The starting design was a 78-residue helical minibinder that lay with its third helix against ClpA, the ATP-binding subunit of a Clp protease, from Actinomycetes. Every structure and binding effect described here was computed, and none was measured.

Target sequence: MFERFTHAARTVVVRAQEEARDLRQEPIGTQHVLLSLLADADGPVASAPALRDRHVDAAYARAEIIRRVDGGATPYRDALAEADAEDAAALKAIGIDLDAVRRAIEENFGPGALRLPRDTAPKRRGLLRRFYGSGHTPFSPRSKKVLELSLREAIRLKHNFIAPEHLMLGILREGEGLAVQILTEAGVDLARLREDVTRSLRDQAA

Starting binder: DFVDRFLRLFDEIDPDEWDDDEFDDILDEVEDLLNDDDDDDGDGGSPWVNELIKAFALFMLEVFNPRGYRRFMRRLRQ

Modelled complex:
């Protein structure tokens, strides 16, 4: 029962991590949350008329994310603040698959066999964490705020669940991330988008 | 007020740099909130808001600190 209203939000957040990984981008930004919301083409966000009228779908958003991040002088600060994350990618390039090593150690020695490195490492030493946690792509401060604002939107609307529409409302309420910039430059009417996803939530309220 | 305190912690602390002591404090408060369902004291706000915040807290723990989440779930299941 309780997992149902966090399950939808978890699915979007997990997919955002996968989208950022597939694009080889860190940290996970608001644009990756947006891309994850659009990846479900029949979902309530992707189906919003405000997005469809401007032809904003997953393919469009992915192309814009690639263009803005890979196209050079984009000043998106979240990626620059996390530049040290490239050390883990470099170690993968030389053929060390840290997830496979971790899984083999845990299968042969049981859960927690890897605790020795954590016990001896300084709290702020990121290199070992980068080696070990290929699934540990950090969320940017802005995308963490989006997650908080999605909860606040659910409470404000008196919904006892968190759905993909609340994540979209969180993006819109945060207001400054790359997700909103992509929507604005596509000519999306953000007020109408807010109304579309809010209407979708009203139809789902039990 | 656990709800407001938890949300402010999320505002103020990067989940990738969460202090283990602060996570232990949060885990203790989530455990206390989960156990208070039997007392039904009503002072903490409406029951549906508390249930939503518990689910959100568990979600955030699972995503941002999977090891802490597994420790917490193991404590609950004993």

The binder's Leu52, Phe56, Met60 and Phe64 covered a largely hydrophobic strip that included the target's Phe139, Leu147, Leu151 and Ile162. At one end, Trp48 rested on the target's Lys158–Asn160 loop. Along the side, Phe59 and Val63 met the target's Val13, and Glu62 formed a salt bridge with its Arg10. Each round altered the best design so far, which I'll call the template.

With methionine in place of Glu51, threonine in place of Phe59 and threonine in place of Arg67, the binder's predicted hold on the target loosened. The variant could not be placed reliably. Only Phe59 had made steady contact, against the target's Arg10 and Val13, so trading its broad ring for a short branched side chain was the likeliest cause.

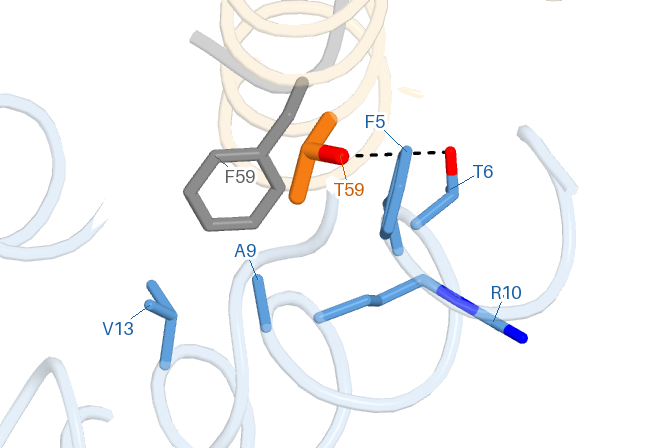
Threonine in place of Phe59 near the target's Arg10 and Val13, with the old side chain gray, the new one orange and target residues blue. In every panel, a dashed line is a polar contact in that particular model; the text goes by what most predictions agree on, which may be fewer bonds.

Here's what glutamate in place of Asp11, glutamine in place of Glu17 and phenylalanine in place of Trp48 did: they lowered predicted affinity. No trustworthy pose emerged. Of the three, only Trp48 had steadily touched the target, and a smaller ring may have covered its Lys158, His159 and Asn160 less well.

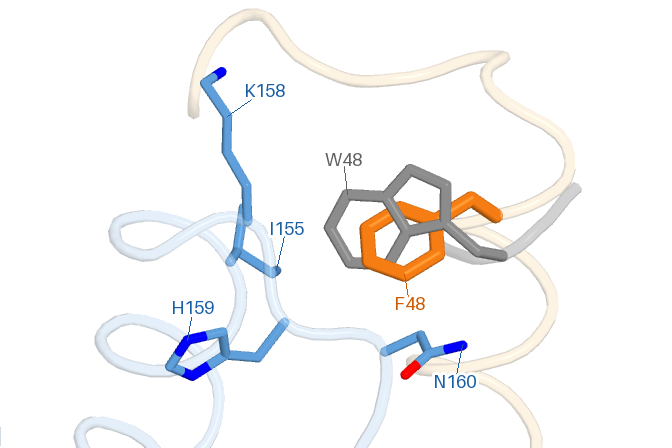
Phenylalanine in place of Trp48, beside the target's Lys158, His159 and Asn160.

When histidine went in place of Phe59 and tryptophan in place of Phe64, contact with the target was expected to weaken. Again the binding mode was uncertain. Histidine offered a more polar ring to the target's Val13, while tryptophan added bulk where Phe64 had met its Phe139, Lys144 and Leu147. Either could have been responsible.

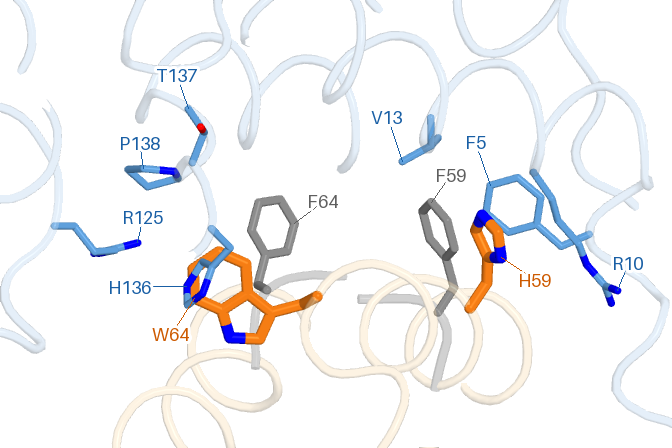
Tryptophan in place of Phe64 and histidine in place of Phe59, with the target's Arg10, Val13, His136 and Pro138.

The variant with proline in place of Asp16 and serine in place of Asp19 was predicted to bind about as well as the template. Asp16 had only grazed the target's Arg129, and neither new loop residue made steady contact. The binder's Asp4 and Leu7 picked up the target's Arg152 and Glu148, respectively, to no evident benefit. The starting design remained the template.

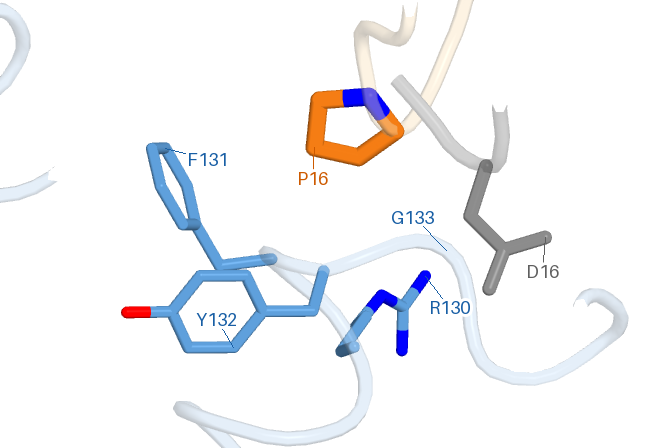
Proline in place of Asp16 near the target's Arg130 to Gly133, with the old binder laid onto the new pose.

With tyrosine in place of Asp16, valine in place of Leu52 and arginine in place of Phe56, the target was predicted to be bound worse than by the template. No dependable complex was obtained. Leu52 and Phe56 had shared the target's Leu151 and Ile162, so shortening one and charging the other probably spoiled the hydrophobic center.

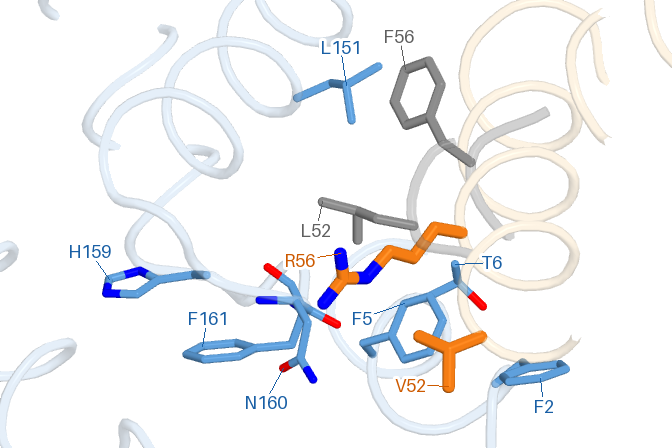
Valine in place of Leu52 and arginine in place of Phe56, laid onto the earlier pose near the target's Phe5, Leu151 and Phe161.

With aspartate in place of Pro15, aspartate in place of Ala55 and methionine in place of Phe64, the modelled hold tightened. Ala55 had hardly reached the target's Phe2, but Asp55 lay against Phe2 and Arg4 and hydrogen-bonded to the backbone of Glu3 and Arg4. A carboxylate suits exposed backbone NH groups, especially beside an arginine. Asp15 gained a salt bridge to the target's Arg125, while Met64 kept only Lys144 of the old ring's partners. The pose also shifted, so no single substitution could take the credit. This became the template.

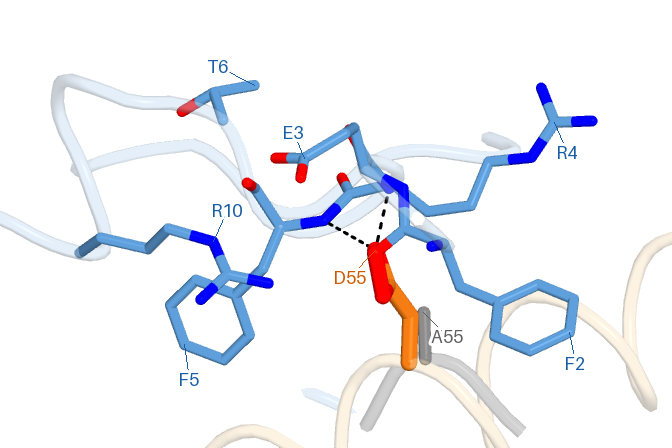
Aspartate in place of Ala55, beside the target's Phe2, Glu3 and Arg4.

Here's what tyrosine in place of Asp11 and serine in place of Glu62 did: they raised predicted affinity. Both gave up salt bridges, Asp11's with the target's Lys144 and Glu62's with its Arg10. Tyr11 instead lay along Lys144 and Lys145 and hydrogen-bonded to their backbone and to Glu148, while Ser62 merely brushed Phe2. The binder's Phe10 also settled onto the target's Lys144 and Leu147. Aromatic rings can cover the greasy stems of lysines, which plausibly outweighed the lost charge pairs. Both substitutions were carried forward.

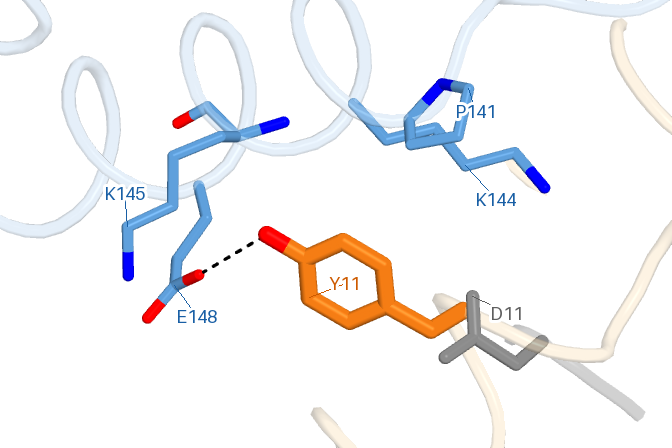
Tyrosine in place of Asp11, with the target's Lys144, Lys145 and Glu148.

When tyrosine went in place of Phe10, isoleucine in place of Asp16 and lysine in place of Phe59, predicted binding persisted about unchanged. Tyr10 traded contact with the target's Leu147 for a hydrogen bond to the Lys144 backbone, and Ile16 found no steady partner. Lys59 still lay against the target's Phe5 and Arg10 but lost Phe2 and Val13. A ring was therefore not essential at position 59 in this template, perhaps because lysine's long stem partly stood in for it. The template stayed.

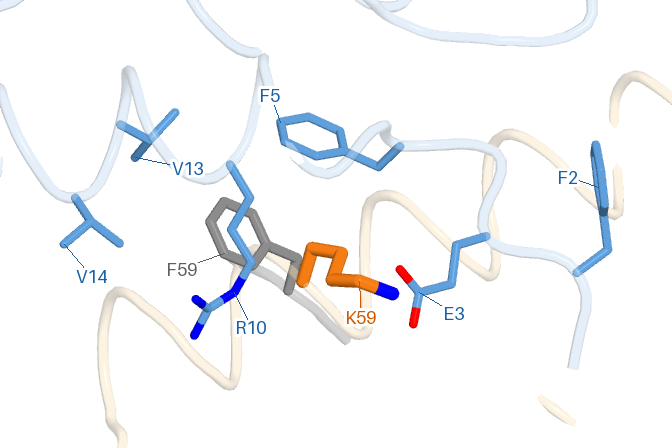
Lysine in place of Phe59, among the target's Phe2, Phe5, Arg10 and Val13.

The variant with tyrosine in place of Trp48 and valine in place of Met64 was predicted to bind worse. Tyr48 kept the target's Lys158–Asn160 loop but lost Ile155, whereas Val64 preserved Met64's contacts with His136 and Phe139. Elsewhere, the binder's Met60 let go of the target's Phe5. Alongside the earlier phenylalanine result, this suggested that position 48 benefited from the larger indole, though neither replacement was tried alone.

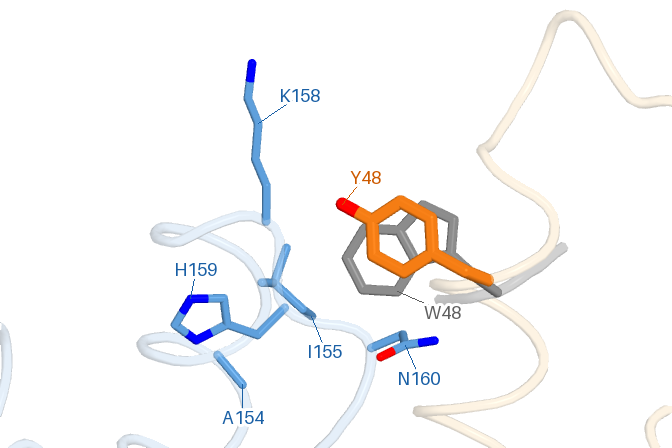
Tyrosine in place of Trp48, with the target's Ile155 and Lys158 to Asn160.

With valine in place of Asp16, isoleucine in place of Phe56 and valine in place of Ser62, the target was predicted to be bound far worse than by the template. The variant had no credible placement. Asp16 and Ser62 had contributed little contact, but Phe56 had spanned the target's Phe5, Leu147, Leu151 and Ile162. Isoleucine is hydrophobic too, yet probably lacked the reach and flat shape.

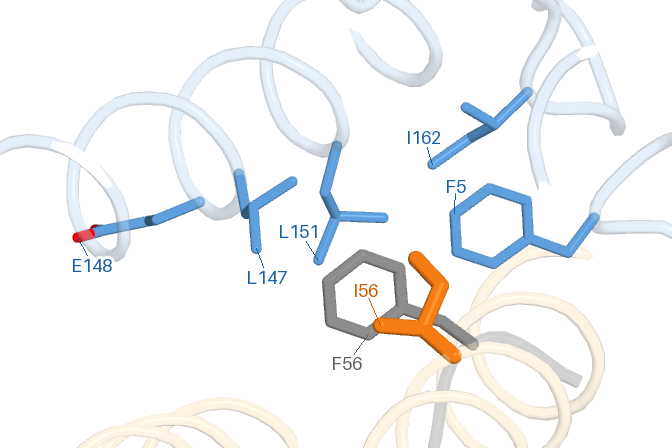
Isoleucine in place of Phe56, facing the target's Phe5, Leu147, Leu151 and Ile162.

With tryptophan in place of Phe10, isoleucine in place of Phe56 and proline in place of Val63, the predicted hold loosened sharply. The pose was again unresolved. Isoleucine at 56 was the common factor with the previous round, but proline could also have distorted the helix where Val63's backbone had hydrogen-bonded to the target's Gln17, and tryptophan may have crowded its Lys144 and Leu147.

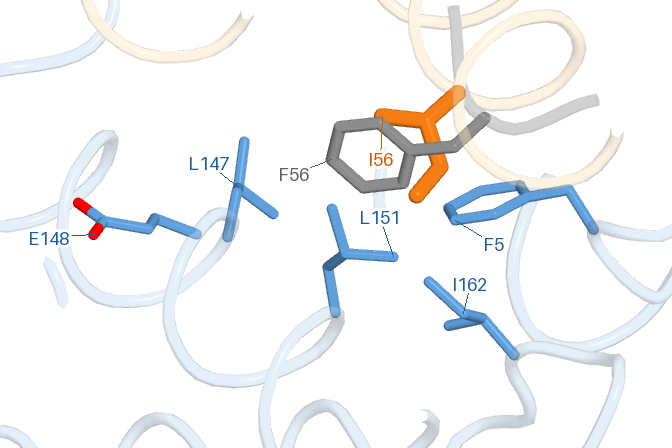
Isoleucine in place of Phe56, shown with the target's Phe5, Leu147, Glu148 and Leu151.

Here's what methionine in place of Phe6 and methionine in place of Tyr69 did: they lowered predicted affinity. Phe6's light touch on the target's Leu151 vanished, and position 69 moved from the target's Phe2 to its Ile94 as the pose shifted. These peripheral rings may have helped keep the binder seated.

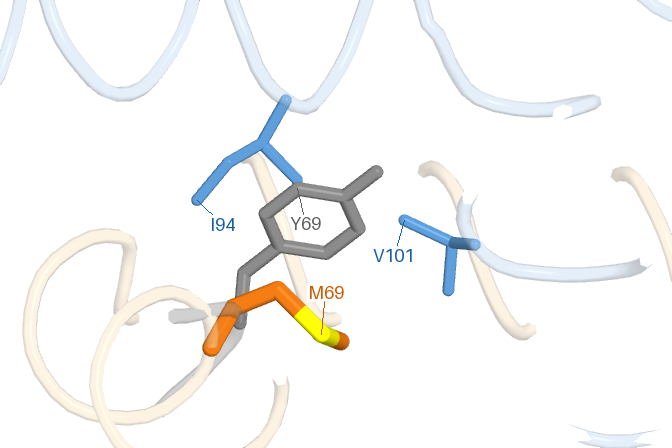
Methionine in place of Tyr69 near the target's Ile94 and Val101, with the old binder laid onto the new pose.

When asparagine went in place of Glu17, glutamine in place of Asp40 and alanine in place of Val49, binding was expected to stay much the same. The two loop positions had no steady partners before or after. Ala49 lost Val49's contact with the target's Ile155, apparently a dispensable one, while the binder's Leu52 gained the target's Asn160. None of the three was kept.

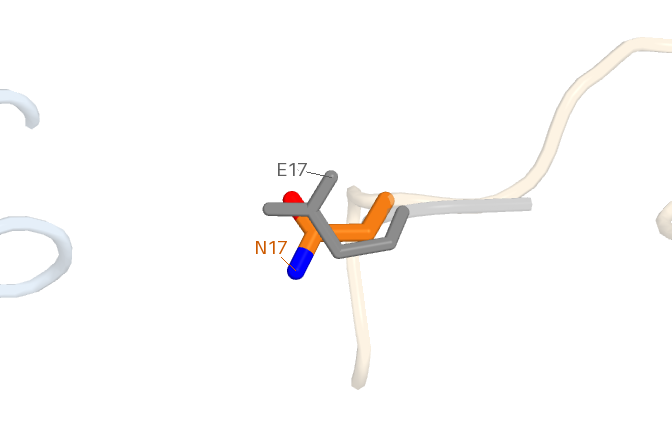
Asparagine in place of Glu17, with the old binder laid onto the new pose and no target residue close enough to draw.

The variant with arginine in place of Asp14 and leucine in place of Asp55 was predicted to bind far worse. It could not be positioned with any certainty. Arginine put a positive charge where Asp14 had paired with the target's Lys144, and leucine could not accept Asp55's hydrogen bonds from the Glu3 and Arg4 backbone. Both losses may have mattered.

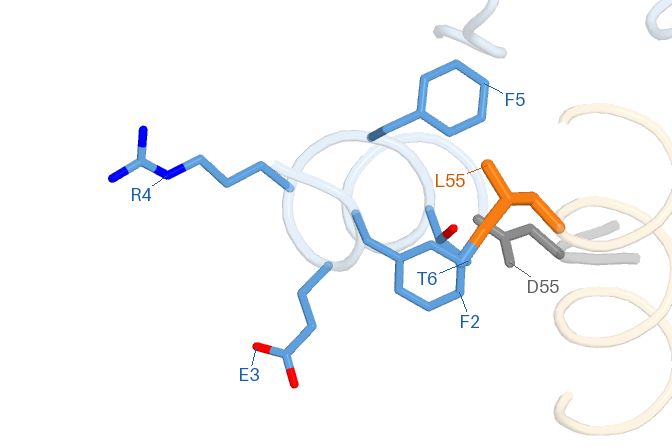
Leucine in place of Asp55, beside the target's Phe2, Glu3 and Arg4.

With asparagine in place of Glu17, leucine in place of Ala57 and phenylalanine in place of Leu61, the target was predicted to be bound far better than by the template. None of these positions touched it steadily, before or after. The binder's Phe6 and Leu52 gained the target's Leu151 and Asn160, respectively, while Tyr11 and Met64 lost backbone hydrogen bonds, so the contacts did not explain the size of the gain. Asn17 had already appeared in a neutral round, which hinted that Leu57 and Phe61 were responsible, perhaps by firming up the binder's own core. All three were kept.

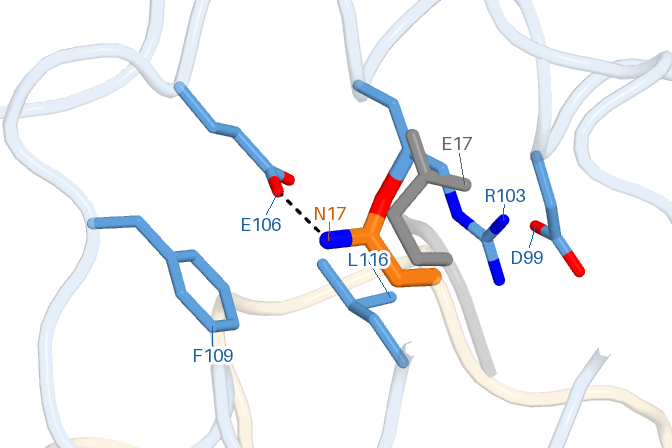
Asparagine in place of Glu17, with the target's Asp99, Arg103 and Glu106 drawn and the old binder laid onto the new pose.

That design was the best overall, with a confidently modelled interface and far better predicted binding than the start. It carried Tyr11, Asp15, Asn17, Asp55, Leu57, Phe61, Ser62 and Met64.

Final binder: DFVDRFLRLFYEIDDDNWDDDEFDDILDEVEDLLNDDDDDDGDGGSPWVNELIKDFLLFMFSVMNPRGYRRFMRRLRQ

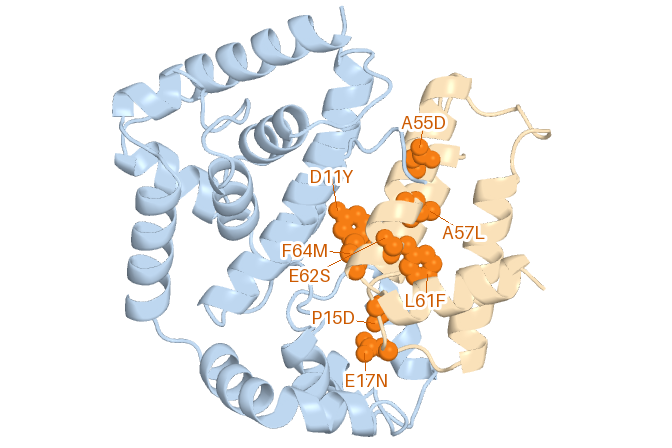
The final complex, with the target pale blue, the binder pale orange and side chains that differ from the start as orange spheres.

Bearing in mind that the substitutions always came in groups, the predictions favored a hydrophobic center of binder Leu52, Phe56 and Met60 over the target's Phe5, Leu147 and Leu151, flanked by tryptophan at 48 on its Lys158–Asn160 loop and phenylalanine, or possibly lysine, at 59 near its Arg10. Around that center they favored aspartate at 55 for the target's Arg4 and its backbone, aromatics at 10 and 11 and an acid at 14 for its Lys144, and rings at 6 and 69. Larger hydrophobic residues at 57 and 61 also seemed useful, despite making no steady target contact. The things to avoid were smaller side chains at 48 or 52, a branched or charged residue at 56, a positive charge at 14, a nonpolar residue at 55 and proline within the binding helix.